Reading the interface between a minibinder and IS1 transposase

The starting design is a 63-residue minibinder that lays two helices against bacterial IS1 transposase, across a mostly helical surface and an adjoining strand.

Target sequence: MQSYVNHKYENVPQQVEVEPNQNDRLIVQMDELWSFVDDKGNKQWVWLAIDAETREIVGCYIGDRSGDSAQKLWESLPSVYRQCAIIYTDFYSSYPVVLPSKRHRAVGKETGKTNYIERFNCTLRQRVSRLVRKTLSFSKKLENHIGAIWSFIHHYNTSLPARSSFPF

Starting binder sequence: MTLEELFDEYEYYLNRYLAVASEIERAGGNVSPATRRAKRYNYDMMASLFDRAMDKAQELAEQ

Predicted complex (target, then binder):
């Protein structure tokens, strides 16, 4: 059973495969969530960026909760987002260190400015919970976890409706 | 609590969060402070229960 799970994820690309949004105003929301604990007791965090218009995941990094991991998330975005996007996050201290200060907006949940990444995080948590309930050995191998997360992200992005502009 | 019970409680609060978040979205953000507090409460409960379930799953996997 374990070898089937390992084989299923071994060829999943570990990078986003999205075309940059053509909009003049690029808006990104970022967040991180704890999704796995490895054999050494180290928590693994999924760092995510979502395009607020297209709803596509445009950046992802899986690692610790340090500023280095936040920097890796930032570097995972296509260059047009890094050069042009306004970025909304919560108040976690790593974001102002790595994000361009003039385009970074740390906001409270009440503003709704991070609502799309919050909803994606809920669906990701649900996916993780189902995998853990199905087999506890999944939670012991980091590479299986990483593969499952990336497989889910790619499925999510390809399952989005055609790019159409809805203001809400 | 068992792992199954933790994940069942997690899903209960997840569904409550999603309902309130959808209500806020349909209203364009024009909702009462009580509704905003309910969104936060259910999110925090859902996130906490997920973390507890993951801790429990790790304990079981180490047995």
């Amino acid at each position: 059973m374990q070898s089937y799970v390992n084989h299923k994820y071994e060829n999943v690309p570990q990078q986003v495969e999205v075309e940059p949004n053509q909009n003049d105003r690029l808006i990104v929301q970022m967040d991180e969530l704890w999704s796995f604990v490895d054999d050494k007791g180290n928590k693994q965090w999924v760092w995510l960026a979502i395009d607020a218009e297209t709803r596509e995941i445009v950046g992802c990094y899986i690692g610790d909760r340090s500023g280095d991991s936040a920097q890796k998330l930032w570097e995972s975005l296509p260059s047009v987002y890094r050069q042009c996007a306004i970025i909304y996050t919560d108040f976690y201290s790593s974001y102002p260190v790595v994000l361009p200060s003039k385009r970074h907006r740390a906001v409270g949940k009440e503003t709704g400015k991070t609502n799309y990444i919050e909803r994606f995080n809920c669906t990701l948590r649900q996916r993780v919970s189902r995998l853990v309930r199905k087999t506890l050995s999944f939670s012991k191998k980091l590479e299986n976890h990483i593969g499952a997360i990336w497989s889910f992200i790619h499925h999510y992005n390809t399952s989005l409706p055609a790019r159409s502009s809805f203001p809400f | 609590m068992t792992l199954e019970e933790l994940f069942d409680e997690y899903e209960y609060y997840l569904n409550r969060y999603l309902a309130v978040a959808s209500e806020i979205e349909r209203a364009g953000g024009n909702v009462s402070p009580a509704t905003r507090r309910a969104k936060r409460y259910n999110y925090d409960m859902m996130a906490s229960l997920f973390d507890r379930a993951m801790d429990k799953a790790q304990e079981l996997a180490e047995q």

On the binder's first helix, F7, Y10 and L14 rest along the target between C122 and R133, while D8 and E11 form salt bridges with target R133. On the second, F50 lies against target R125 and V128, and D51 and M54 meet target W34.

Structures and outcomes alike are computed, with no assay behind them. Each candidate adds binder mutations to the working design, meaning the best so far, and is compared with it.

Problem: Following E11Q/S22Q, how does the binder compare with the starting design?

Solution: It is predicted to bind far worse. Glutamine lacks the charge that paired binder E11 with target R133, a plausible cost, whereas S22 only grazed target R119. The candidate has no reliable pose, so its new contacts are unknown.

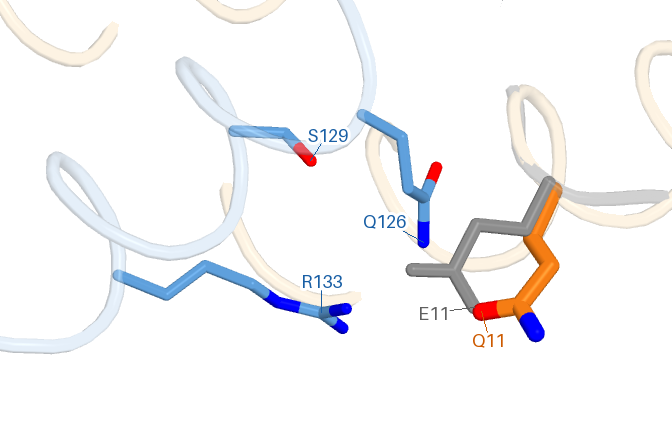
E11Q is laid onto the earlier pose, with the old side chain gray, the new one orange and target Q126, S129 and R133 blue. Each close-up shows one of several predicted models, with close polar atoms joined by dashes; the description keeps to bonds found in a majority of the models.

Problem: Is E11K/L14F affinity-enhancing, affinity-reducing or affinity-neutral?

Solution: Affinity-reducing, by prediction. Lysine may repel target R133, and phenylalanine may crowd the spot where binder L14 met target C122 and Q126. No dependable pose is available to check either idea.

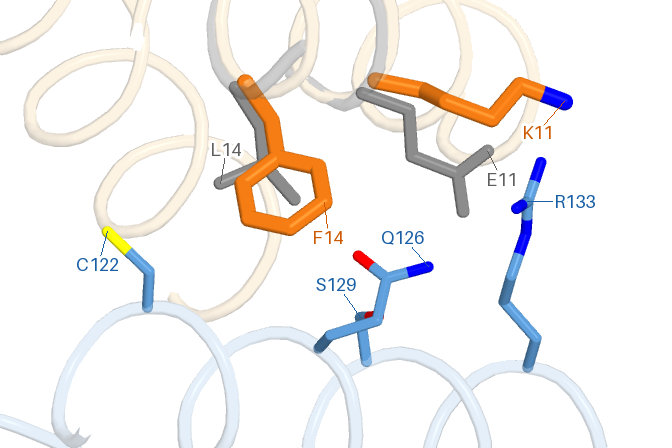
E11K/L14F is overlaid on the earlier pose beside target C122, Q126, S129 and R133.

Problem: Does D8P/E11V raise, lower or preserve binding?

Solution: It is predicted to lower it. Both mutations remove acids that paired with target R133, and proline may also disturb the first helix. The binder's placement becomes uncertain.

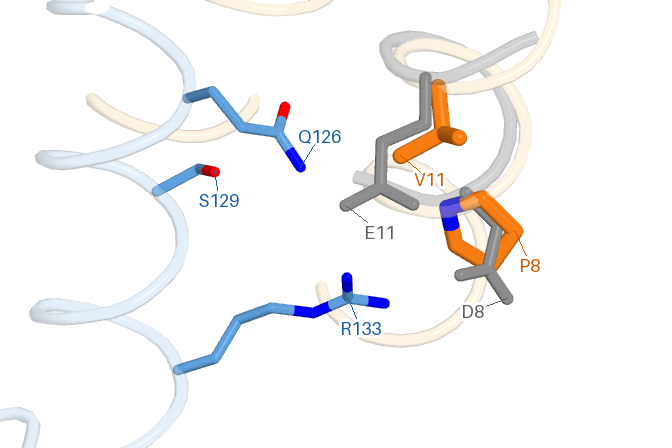
D8P/E11V is set on the earlier pose near target Q126, S129 and R133.

Problem: What is the expected affinity change for Y10H/E62R?

Solution: A large predicted increase, and this becomes the working design. Binder H10 keeps tyrosine's packing against target R125 but gives up its contacts with Q126. Near the end of the second helix, where E62 had no lasting partner, R62 hydrogen-bonds to the backbone of target D38 and rests against D39. Binder M46 also gains contact with target R125. A positive side chain plausibly suits the two target aspartates, though neither mutation can be credited alone.

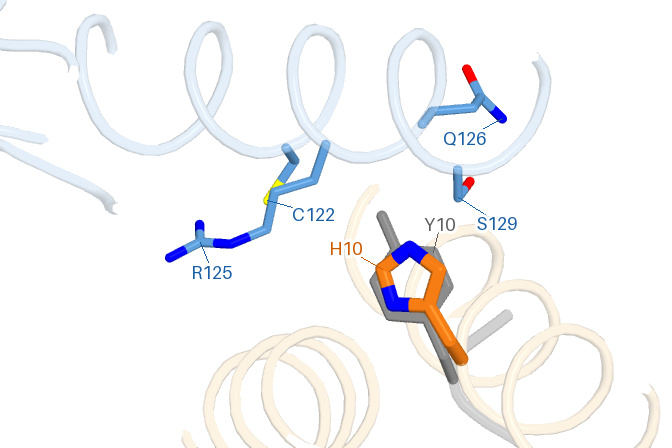
Y10H is shown with target C122, R125, Q126 and S129.

Problem: Does binding get worse or better with D8S/D51F?

Solution: Worse, the prediction says. Binder S8 loses the salt bridge to target R133. Where D51 hydrogen-bonded to target W34, F51 meets target R127 and H155 in a different pose, suggesting that the lost polar contacts help orient the binder.

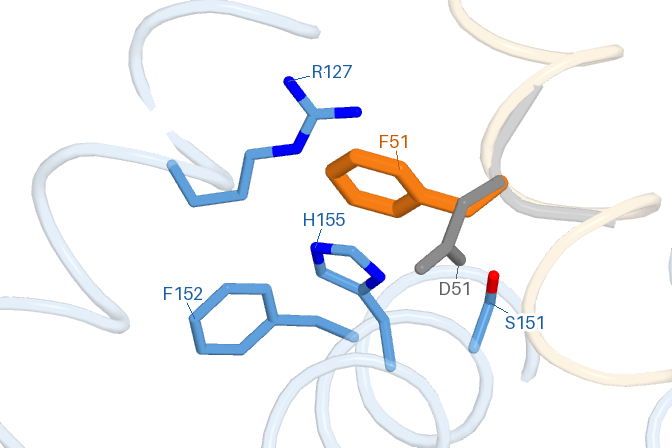
D51F appears near target R127, F152 and H155, with the old binder laid onto the new pose.

Problem: What does Y43E/F50N do to target engagement?

Solution: Much weaker engagement is predicted. Binder Y43 covered target E118 and C122, and F50 lay against target S35, R125 and V128. No convincing pose emerges, perhaps because both rings are gone and an acid replaces the one beside E118.

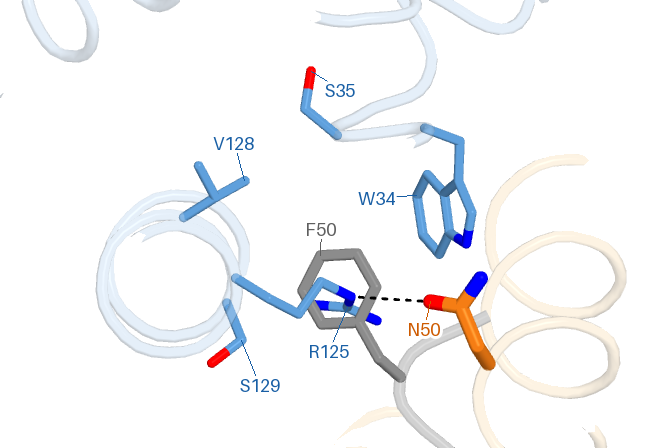
F50N is shown with target W34, S35, R125 and V128.

Problem: Following Y43W/F50Y, how does the binder compare with the working design?

Solution: It is predicted to bind worse. Binder W43 retains target E118 and C122 and adds K109. Y50 keeps target R125 and V128 and hydrogen-bonds to the W34 backbone. However, binder D51 and D55 lose their packing with target W34, and A61 with target L136, so fitting the larger side chains may cost contacts elsewhere.

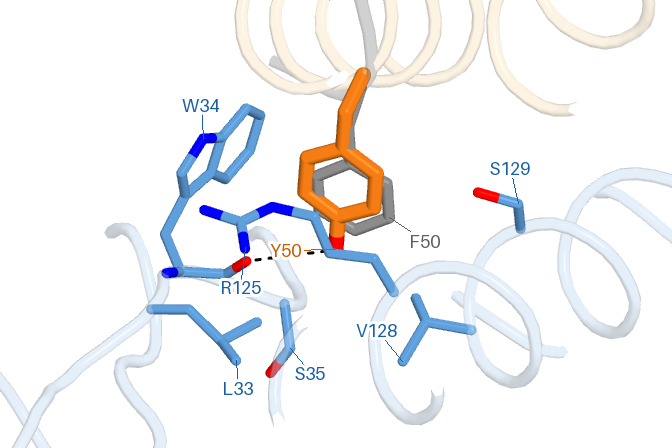
F50Y is drawn among target W34, S35, R125 and V128.

Problem: Is K39R/A61E affinity-enhancing, affinity-reducing or affinity-neutral?

Solution: Affinity-reducing, as modelled. Binder position 39 trades a hydrogen bond to target N115 for a salt bridge with E118, and E61 adds target S137 to its neighbours L136 and K140. Losses elsewhere may outweigh this: binder D55 leaves target W34, and R62 loses its bond to the target D38 backbone.

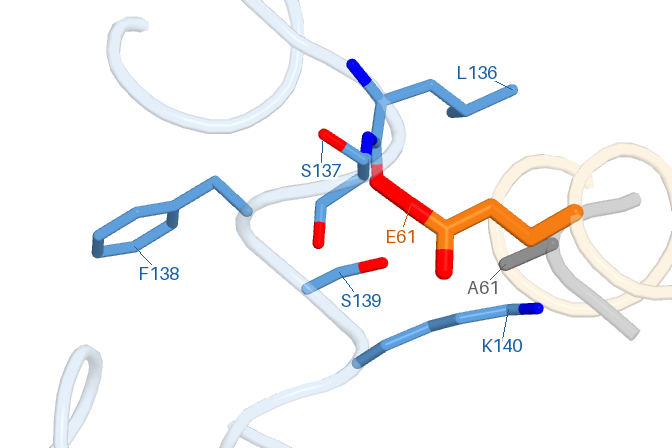
A61E is shown beside target L136, S137 and K140.

Problem: Does F7Y/D51A raise, lower or preserve binding?

Solution: It sharply lowers predicted binding. Binder F7 nestled among target S129, V132 and R133, where an added hydroxyl may fit poorly, and alanine cannot make D51's hydrogen bond to target W34. The pose is too uncertain to show new contacts.

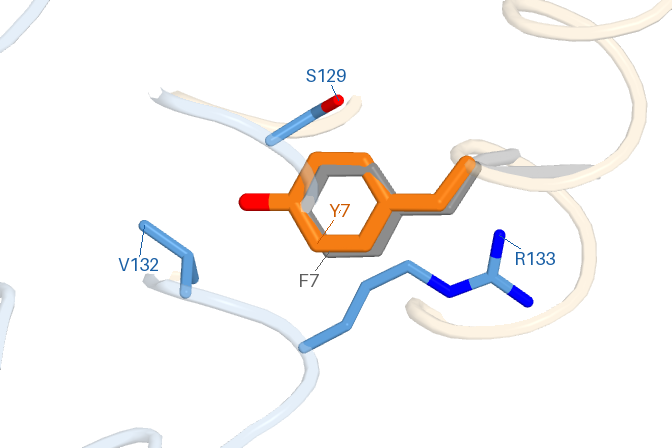
F7Y is superimposed on the earlier pose with target S129, V132 and R133.

Problem: What is the expected affinity change for E11Y/L60V?

Solution: A large predicted decrease. Binder E11 pairs with both target R130 and R133 in the working design, whereas Y11 only lies against S129 and R133. Packing seems a poor substitute for charge here. V60 also loses leucine's faint touch on target L136, and binder R62 its bond to target D38.

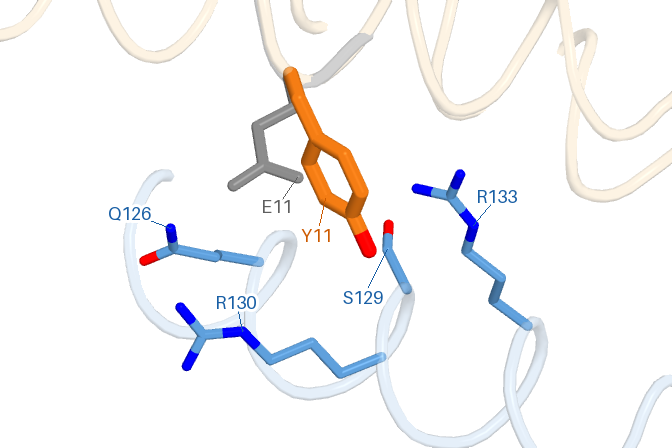
E11Y is shown with target S129, R130 and R133.

Problem: Does binding get worse or better with F7L/D55E?

Solution: Better, by prediction, and both mutations are carried forward. Binder L7 keeps target S129 and R133 but releases V132, which binder L3 picks up. E55 lies against target W34 as aspartate did. Binder K39 gains a salt bridge with target E118, while E4 loses one with R133. These exchanges do not clearly explain the gain.

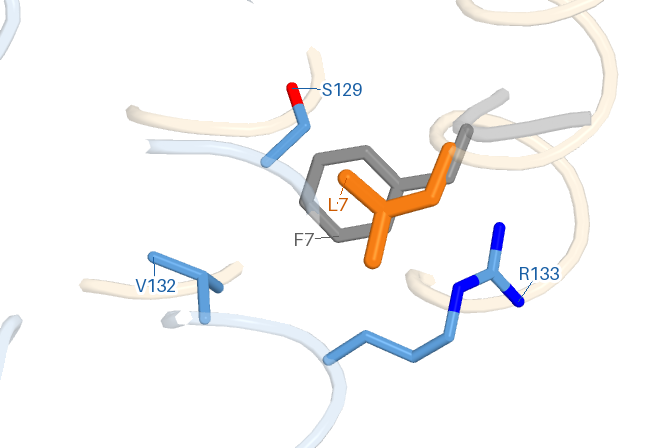
F7L is drawn beside target S129, V132 and R133.

Problem: What does D44Y/F50E do to target engagement?

Solution: Far weaker engagement is expected. Binder D44 brushed target K109, and Y44 finds no stable partner. E50 forms a salt bridge with target R125 and touches W34, but leaves S35 and V128. The pose shifts, and binder E11 loses target R130. The new charge pair apparently cannot replace the ring's nonpolar packing.

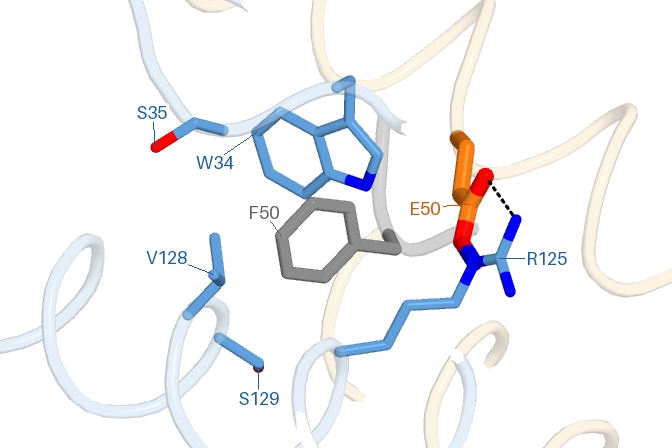
F50E is shown among target W34, S35, R125 and V128.

Problem: Following L7E/E55F, how does the binder compare with the working design?

Solution: It is predicted to bind far worse. Binder L7 lay against target S129 and R133, and E55 against W34. Partly burying a charge at position 7 could be costly, but no trustworthy pose supports a firm explanation.

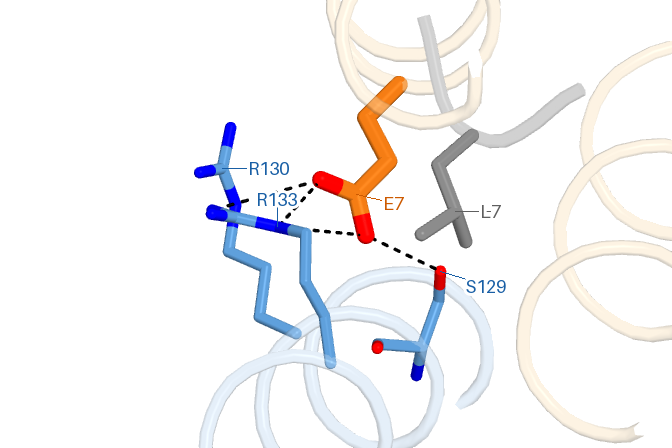
L7E is shown near target S129, R130 and R133.

Problem: Is D51F/Q58H affinity-enhancing, affinity-reducing or affinity-neutral?

Solution: Strongly affinity-reducing, as computed. Binder D51 touched target W34, and Q58 hydrogen-bonded to the backbone of target V37. Rigid rings may be unable to reproduce that fit along the strand, and the candidate cannot be placed reliably.

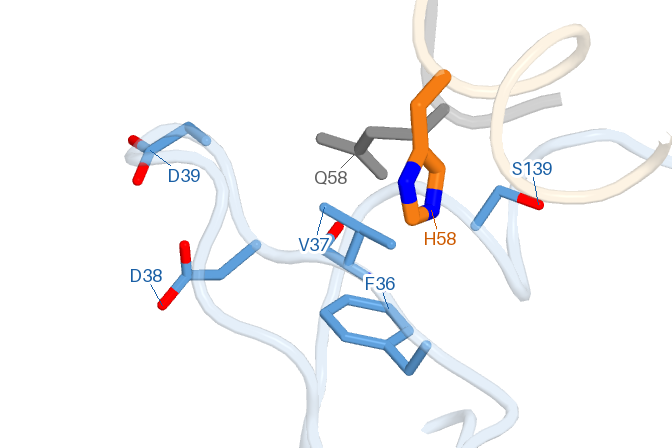
Q58H is laid onto the earlier pose beside target F36, V37 and D38.

Problem: Does Y43R/F50D raise, lower or preserve binding?

Solution: It greatly lowers predicted binding. Binder Y43 met target E118 and hydrogen-bonded to R125, whereas R43 touches K109. D50 bonds to target W34 and pairs with R125, but gives up S35 and V128 as the pose shifts. Added polar contacts again seem not to repay lost aromatic packing.

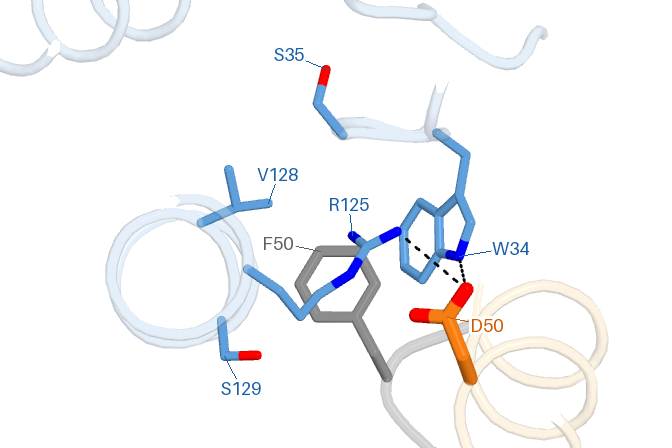
F50D is drawn with target W34, S35, R125 and V128.

Problem: What is the expected affinity change for Y43G/A57I?

Solution: A large predicted decrease. Binder I57 packs against target V132 and L136, which alanine only skimmed, but G43 loses target E118 and R125. Binder M46 also parts from target R125, and L3 and M54 from V132. Glycine may leave a gap and loosen the helix, while isoleucine may displace its neighbours.

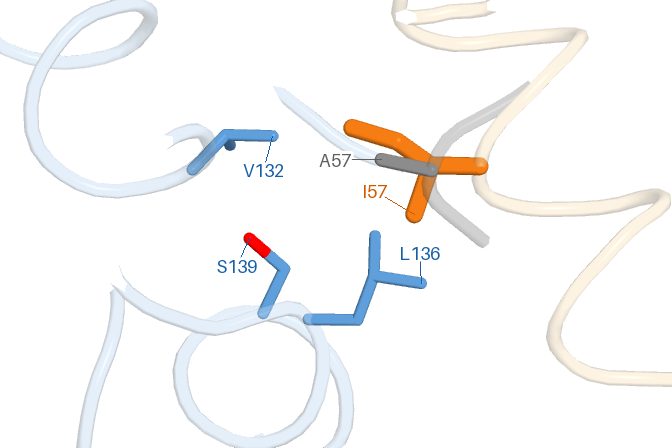
A57I is shown beside target V132, L136 and S139.

Problem: Does binding get worse or better with L14A/S22D?

Solution: Better, as predicted by the computation, making this the working design. Binder D22 turns a hydrogen bond with target R119 into a salt bridge, although E25 loses its own bridge to R119. A14 releases target C122 but keeps Q126, which gains hydrogen bonds from binder E11 and N15. The new charge pair, extra room around Q126, or both may explain the gain.

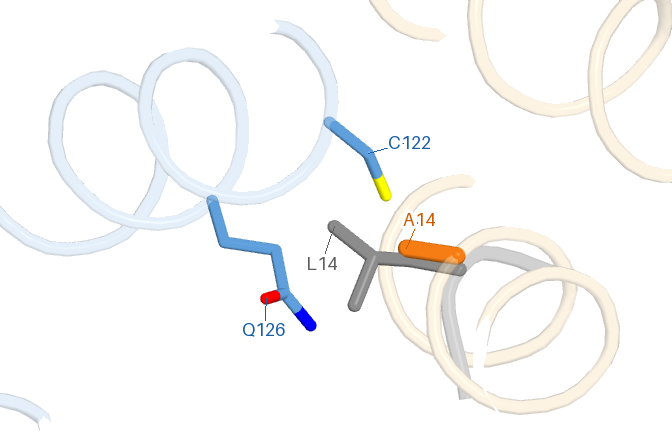
L14A is shown with target C122 and Q126.

Problem: What does A14N/A61H do to target engagement?

Solution: Weaker engagement is predicted. Binder N14 touches target C122 in place of Q126, and H61 keeps target K140 but loses S139. Binder Y17 also loses its hydrogen bond to the target R119 backbone. Alanine may allow a closer fit at either site.

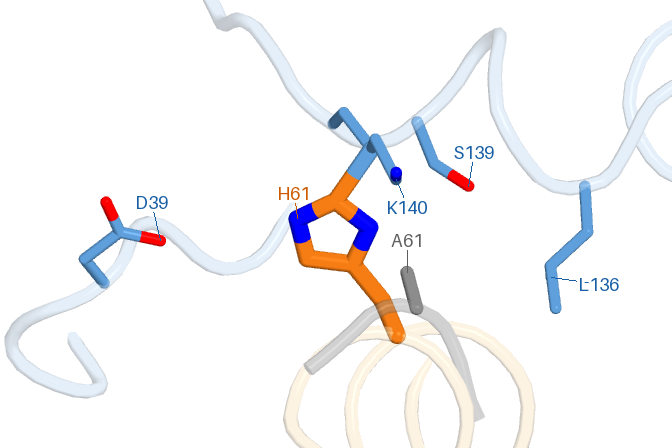
A61H is drawn near target D39, L136, S139 and K140.

The best design overall carries F7L/Y10H/L14A/S22D/D55E/E62R. Its interface is confidently modelled, and it is predicted to bind far better than the start.

Final binder sequence: MTLEELLDEHEYYANRYLAVADEIERAGGNVSPATRRAKRYNYDMMASLFDRAMEKAQELARQ

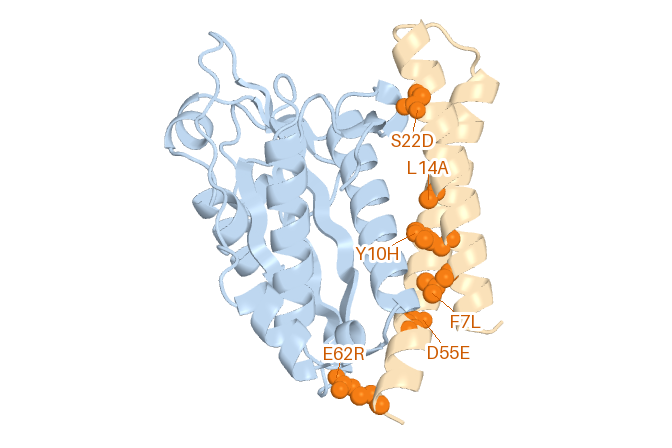
The final complex shows the target in pale blue, the binder in pale orange and side chains that differ from the start as orange spheres.

Because the mutations come in pairs, the preference at any one position is an inference. On the binder's first helix, the predictions favor acids facing the target's arginines: D8 at R133, E11 at R130 and D22 at R119. Between them, they favor a nonpolar side chain such as leucine at 7, histidine at 10 against target R125, and a small alanine at 14 beside target Q126.

On the second helix, they favor Y43 and F50 as aromatic contacts around target R125, with the acids D51 and E55 beside target W34. Toward its end, they favor Q58 bonding to the target V37 backbone, a small residue at 61, and arginine at 62 next to target D39.

The predictions argue against removing the charge at binder position 11, putting polar groups at 7 or 50, replacing Y43 or D51, and enlarging A61. They also caution against adding a salt bridge or hydrogen bond at the expense of the packing around it.